A helical minibinder against a Sordariales ubiquitin-like protease domain

The surface this binder covered ran from the target's N-terminal helices, rich in aliphatic and aromatic side chains, across to a group of polar, glycine-rich loops. The target was a ubiquitin-like protease family profile domain-containing protein from Sordariales, possibly just one domain of it, and the binder was a 63-residue pair of helices joined by a loop. All structures and binding effects here were computed, not measured.

Target sequence: MIVKAMGSKLGLAPGRLLGATSIWSDRVAAFARAPRRRQLPVLTPSKPYLSYHDILLTSDDIVSLKYDWLTDNNIAFWEEWLEREVLPKYPRAHIVLLRPSITFLLMQAIDLKSIGSALPDFKKTTHIFLPVNDSRDRERADGGSHWSLLVVSVIDRVAFHYDSLGGANFYEAQKCTDRLGRVLGMPLRFHQMEDSPQQGNNSDCGVYVCIVMRHLLIKRLLNANSNEKVSMSMANKVIDSAGGRKEMMQIIESLRKEGERRRSLSPMSTSSKSGSSKTPPRIE

Starting binder: SLKEAFIKEHKELAKFFREVKHIKKFYKLDDESQKEASELIEELKEQIEEVIKVIKELRKENQ

Modelled complex:
């Protein structure tokens, strides 16, 4: 009933929007199986683009950051950058930016005790940021179709879930919250943030995660006086996802220039040897 | 719920979109196949954008 009304309101035939996946599954399968696709794949390893502390960004990561769903490595880079460039200014803050690969491990591990050595020490931690993916692929932290953000206040024992696609990761975020509570040894209340900004484009969910993460970290948690309650609401915040992609690229290009500058100052390194194809610019 | 059904539809369409883009990027395709891949990509993109609009409208009506 509602599908028919929504279809009519949007000028679409009722039911064409809902249930279309079988038609698309057939079309994509036919395309993939056509004889002209039997040529061997062109498998060239992705060229290193920037080595930034623990993160190695490749050309494939850059294409994704510009034009596609963000990779787990894109989000990990953003978290590394925030940790290296912002958190040192706030030495009394005890905030963990959990990498997507570790969030994935938390979600997938059969035995939570077995992953304890991979997790940071949460003893003094007040807040944990977790990028959540809907991956069902046990091998890939970014194997799903959607990114969302979970922010846990350890001190208030509550998780806030920010999902730019109508709560698409609601169940994944609840599972993540439960599993993290078991690691922390405390129950966590779960809040789906219904007023969170909503994406207008098909691939921007990871960009929303990155922008919301920085805002909550810098403008809310790090900006607060100690004893004040901090609002975790993103209501009425307007997200410029295209601008966010551009800004992240500008940061990466600035870091590449700095890495090249450091290389040219090293006695063991010369720029005349075209080192960019063998080793990327490096920030240590 | 109806919103959940459209979220599932989005997730499946997004998987198909990424699959066609992967083939176009990593396989040596003739000109006809390159054109076909580009057309599928654009059609899937339009469908995904329409599904996103519906999800946003259903969110407003449920609030």
């Amino acid at each position: 009933m509602i599908v028919k009304a929504m279809g009519s309101k949007l000028g679409l035939a009722p039911g064409r929007l809902l249930g279309a996946t079988s038609i698309w599954s057939d079309r994509v399968a036919a395309f993939a199986r056509a004889p002209r696709r039997r040529q061997l794949p062109v498998l060239t390893p992705s060229k290193p683009y920037l080595s930034y502390h623990d993160i190695l960004l490749t050309s494939d990561d850059i294409v994704s950051l510009k034009y596609d769903w963000l990779t787990d490595n894109n989000i990990a880079f953003w978290e590394e950058w925030l940790e290296r460039e912002v958190l040192p200014k706030y030495p009394r803050a005890h905030i963990v930016l959990l990498r997507p690969s570790i969030t994935f491990l938390l979600m997938q591990a059969i035995d939570l005790k077995s992953i304890g050595s991979a997790l940071p020490d949460f003893k003094k931690t007040t807040h944990i940021f977790l990028p959540v993916n809907d991956s069902r692929d046990r091998e890939r932290a970014d194997g799903g179709s959607h990114w969302s953000l979970l922010v846990v206040s350890v001190i208030d024992r509550v998780a806030f879930h920010y999902d730019s696609l109508g709560g698409a990761n609601f169940y994944e975020a609840q599972k993540c919250t439960d599993r993290l509570g078991r690691v922390l040894g405390m129950p966590l209340r779960f809040h789906q943030m219904e007023d969170s900004p909503q994406q207008g484009n098909n691939s921007d969910c990871g960009v929303y995660v990155c922008i919301v993460m920085r805002h909550l970290l810098i403008k809310r948690l790090l900006n607060a006086n100690s004893n004040e309650k901090v609002s975790m609401s993103m209501a009425n915040k307007v997200i410029d996802s295209a601008g966010g992609r551009k800004e992240m690229m500008q940061i990466i290009e600035s870091l590449r220039k700095e890495g090249e500058r450091r290389r040219s100052l090293s006695p063991m390194s010369t720029s005349s040897k075209s080192g960019s194809s063998k080793t990327p610019p490096r920030i240590e | 719920s109806l919103k959940e059904a459209f979220i599932k539809e989005h997730k499946e369409l997004a998987k198909f979109f990424r699959e066609v883009k992967h083939i176009k990027k990593f396989y040596k395709l003739d000109d006809e196949s390159q054109k076909e891949a580009s057309e599928l990509i654009e059609e899937l993109k339009e469908q995904i954008e329409e599904v996103i609009k519906v999800i946003k409208e259903l969110r407003k009506e449920n609030q």

The first variant, F6A, seemed to do little to predicted binding. In the binder's first helix, F6 had rested on the target's V3, L17 and L18, whereas alanine made no steady contact. That hydrophobic patch apparently contributed less than its appearance suggested. The starting design remained the running best.

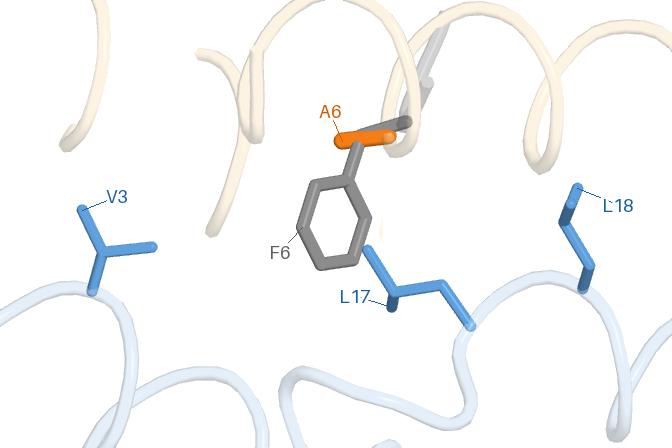
F6A beside the target's V3, L17 and L18, with the old side chain gray, the new one orange and target residues blue. Here and below, any dashes link polar atoms that lie close in one sampled model; some don't hold up in repeat predictions, and the text doesn't count them.

When I52V and E57I were modeled together in the second helix, the complex was stabilized. I52 had lain against the target's L165, G200 and N202; the smaller valine kept L165 and G200 and exchanged N202 for Q199 and N201. Position 57 lost its contact with the target's M6. Elsewhere, the binder's K45 gained a backbone hydrogen bond to target N202, so the helix may have settled better against that loop. This variant alone could not apportion credit, and both mutations were carried forward.

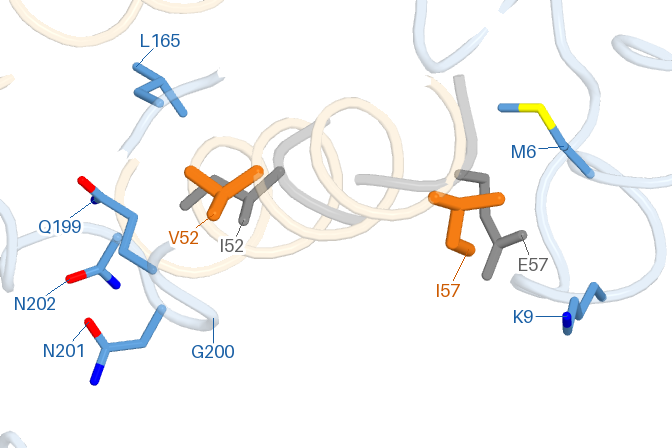
I52V and E57I with the target's M6, K9, L165 and Q199 through N202.

The K28E form of the binder was predicted to grip the target less tightly. This loop lysine had only grazed the target's R37, Q39 and V42, and glutamate just brushed R36, Q39 and L40. Such marginal contacts did not explain the loss, and the lysine stayed.

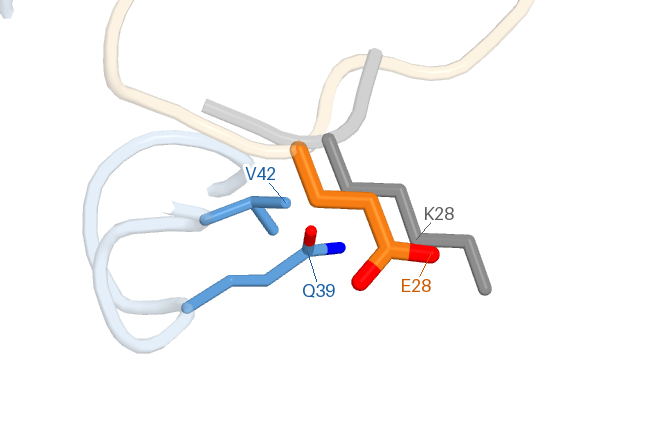
K28E near the target's Q39 and V42.

The K11W change seemed to hurt predicted binding badly. The binder's K11 had formed salt bridges with the target's D134 and E172 and a hydrogen bond to the backbone of A168. With tryptophan, the binder could not be placed reliably. A bulky, neutral ring was presumably a poor substitute for a flexible cation at this acidic site, and the mutation was dropped.

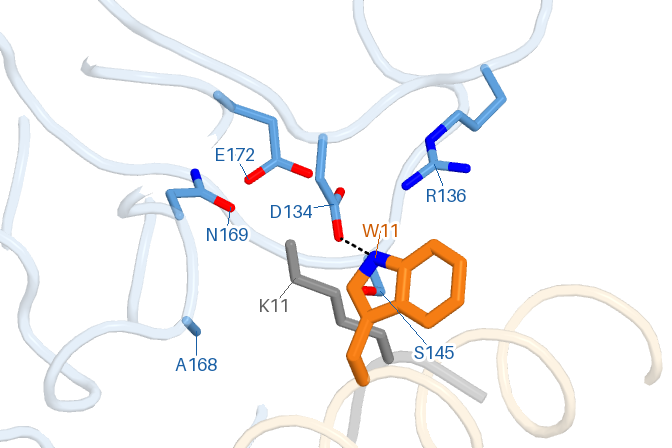
K11W among the target's D134, R136, A168 and E172.

When H10V and E36F were modeled, the complex was destabilized. The binder's H10 had leaned on target L165, and its E36 on target F31. The variant gave no trustworthy pose, so neither mutation could be singled out, and neither was kept.

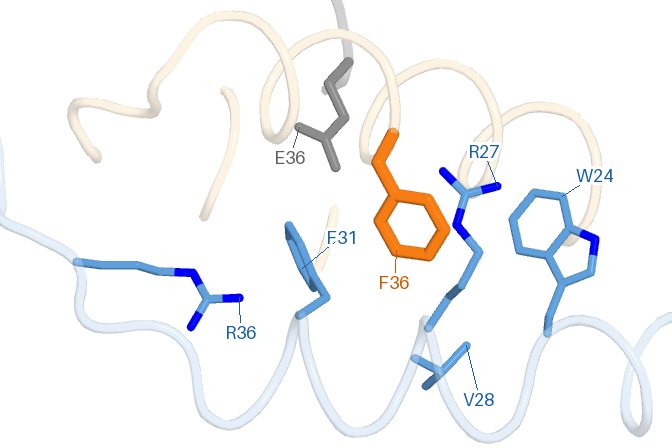
E36F near the target's R27, F31 and R36.

The K28L form was expected to hold the target far less tightly, and was discarded. Its placement was too uncertain to compare with lysine's glancing contacts. Since an acidic and a hydrophobic replacement had both fared worse, lysine may have mattered for its charge or for the shape of the binder's loop, though the contacts established neither.

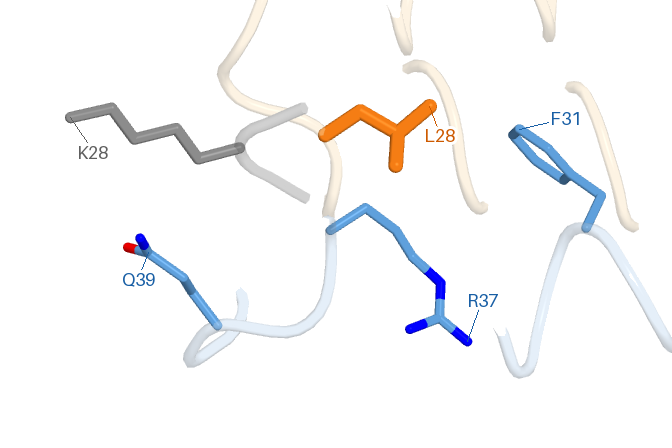
K28L, laid onto the earlier design's pose, near the target's F31, R37 and Q39.

The pairing of A5E and E19S seemed to do considerable harm to predicted binding. The binder's A5 had sat against target L18, and its E19 against target V28. A charge beside the leucine could have been costly, as could a shorter side chain beside the valine, but no dependable pose emerged and the two were not tested apart. The running best still carried only I52V and E57I.

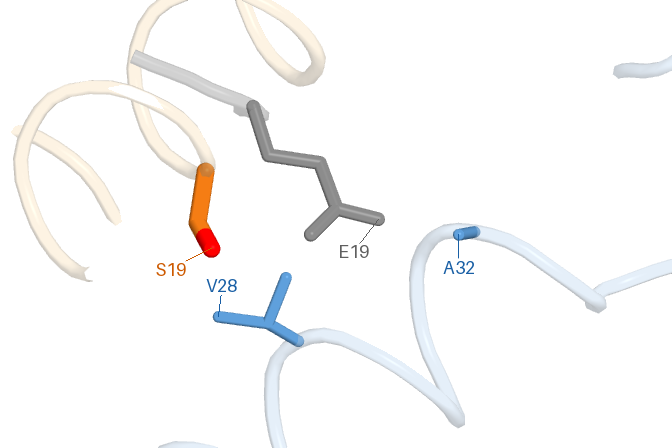
E19S, laid onto the earlier design's pose, near the target's V28 and A32.

When Q47D was modeled, the stability of the complex was essentially unaffected. The binder's glutamine had skimmed the target's L17, A20 and W24, while aspartate formed a hydrogen bond with W24. The cost of bringing a charge into largely nonpolar surroundings may have offset that bond. Glutamine was retained.

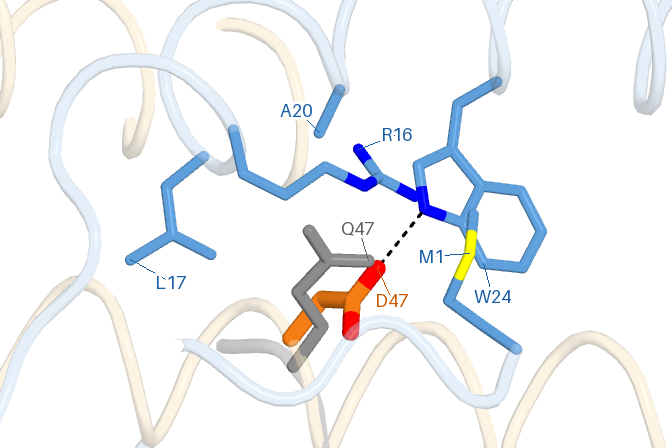
Q47D with the target's L17, A20 and W24.

The K11R form was predicted to grip more tightly and became the running best. Arginine preserved the salt bridges to the target's D134 and E172 and the hydrogen bond to the A168 backbone, despite coming close to the like charge of target R136. Its broad guanidinium group may have engaged the acids better. Together with the tryptophan result, this suggested that the site favored a long, positively charged hydrogen-bond donor.

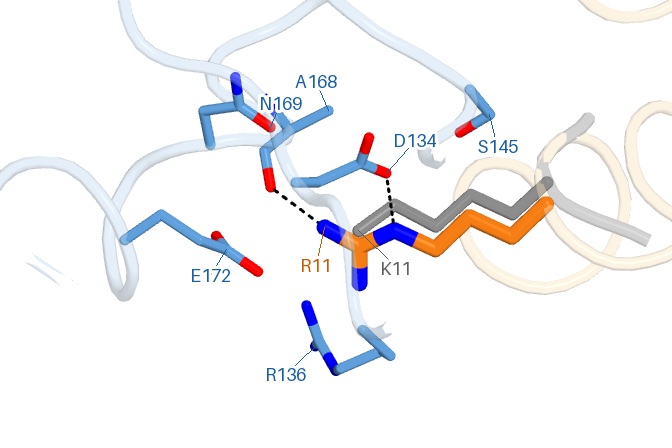
K11R among the target's D134, R136, A168 and E172.

The F26Y change seemed to weaken predicted binding, and was not adopted. Both residues made a backbone-to-backbone hydrogen bond with the target's V42, but tyrosine lost phenylalanine's packing against target L43. The added hydroxyl may have kept the ring from lying comfortably on that leucine.

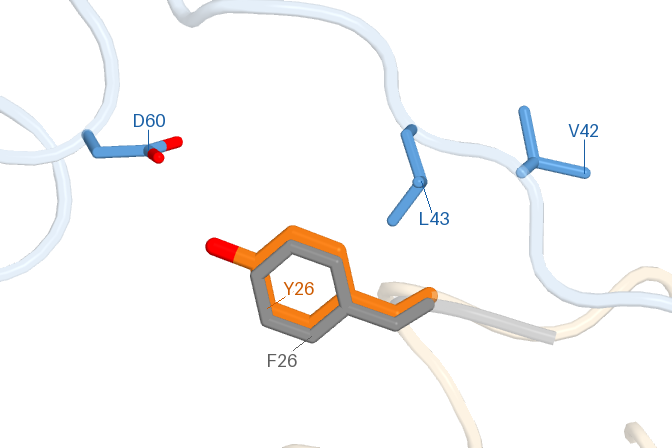
F26Y beside the target's V42, L43 and D60.

When K15R was modeled, the complex became less stable, so the lysine stayed. Neither side chain touched the target consistently. Contacts slipped elsewhere, including those of the binder's Y27 with target R38 and its L40 with target R27, but nothing local accounted for the result.

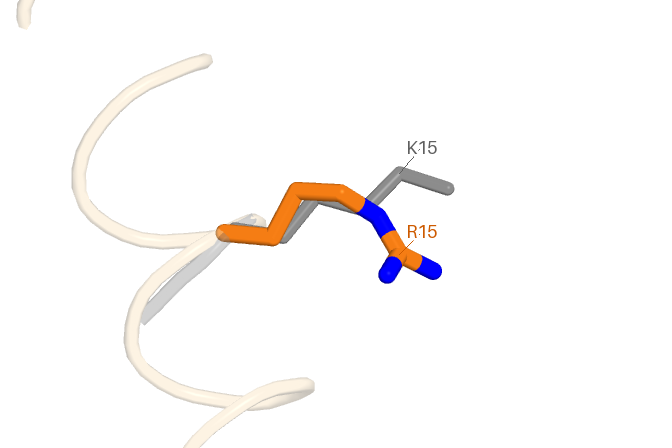
K15R, with no target residue close enough to be drawn.

The form carrying K3L and F17Y was computed to bind more tightly, and both mutations joined the running best. Leucine gave up the hydrogen bond from the binder's K3 to the backbone of target G166, hardly reaching that residue. Tyrosine kept phenylalanine's packing on target W69 and added packing and a hydrogen bond to target D68. A hydroxyl-bearing ring was a plausible match for an aromatic next to an acid, but its share of the gain was not isolated.

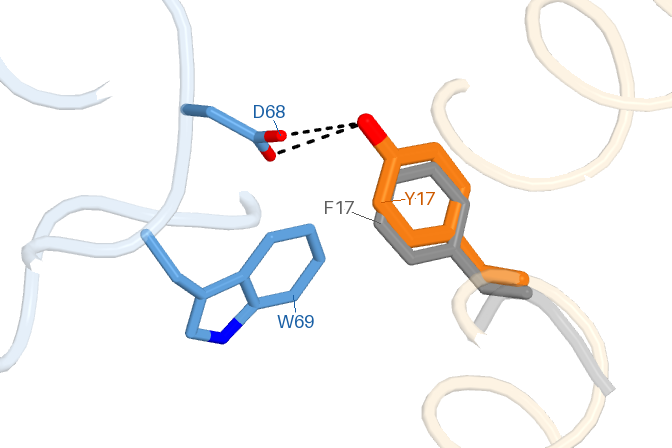
F17Y against the target's D68 and W69.

The I57E change, restoring the original glutamate, seemed to make little difference to predicted binding. Isoleucine had scarcely met the target's L12, and glutamate lay against the target's I2. This indifference suggested that I52V had supplied the earlier gain, although the background had since changed. Isoleucine remained in the running best.

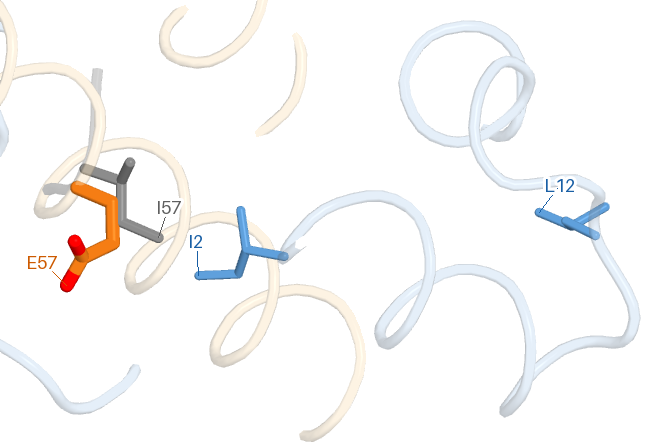
I57E near the target's I2 and L12.

When R59H was modeled, the complex was stabilized, and the mutation was kept. Histidine retained arginine's packing on the target's G166, E194 and Q198 and its hydrogen bond to the E194 backbone, but lost the salt bridge with E194 and the hydrogen bond to the M193 backbone. The binder's I57 also came to rest on target I2. The contacts did not clearly explain the gain; perhaps a compact ring fitted with less loss of flexibility.

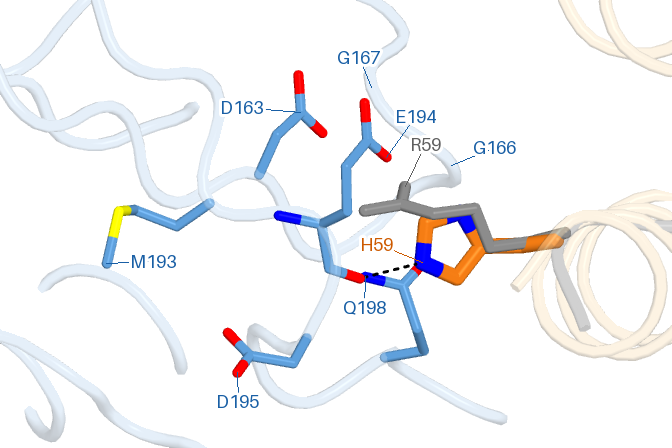
R59H with the target's G166, M193, E194 and Q198.

That variant was the best overall. It carried K3L, K11R, F17Y, I52V, E57I and R59H, had a confidently modeled interface, and was predicted to bind far better than the starting design.

Final binder: SLLEAFIKEHRELAKFYREVKHIKKFYKLDDESQKEASELIEELKEQIEEVVKVIKILHKENQ

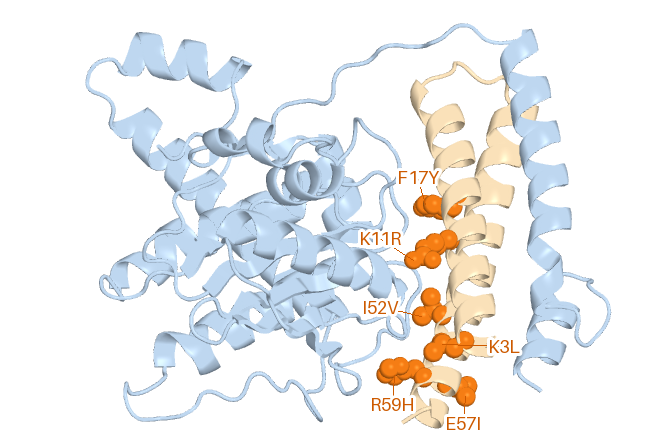
The final complex, with the target pale blue, the binder pale orange and side chains that differ from the start shown as orange spheres.

The predictions favored a binder that covered the target's W24, V28 and F31 with nonpolar side chains, here L13, F16, V20, I23, L40 and L44, although these were never varied. They favored a cation at binder position 11, preferably arginine, facing the target's D134 and E172. They also favored valine at 52 against the target's L165 and G200 and histidine at 59 by its E194 and Q198, while tyrosine at 17, spanning target D68 and W69, was supported only alongside K3L. Binder positions 6, 47 and 57 tolerated the replacements tried. The changes to avoid were tryptophan at 11, glutamate or leucine at 28, tyrosine at 26, arginine at 15, and the pairs H10V with E36F and A5E with E19S.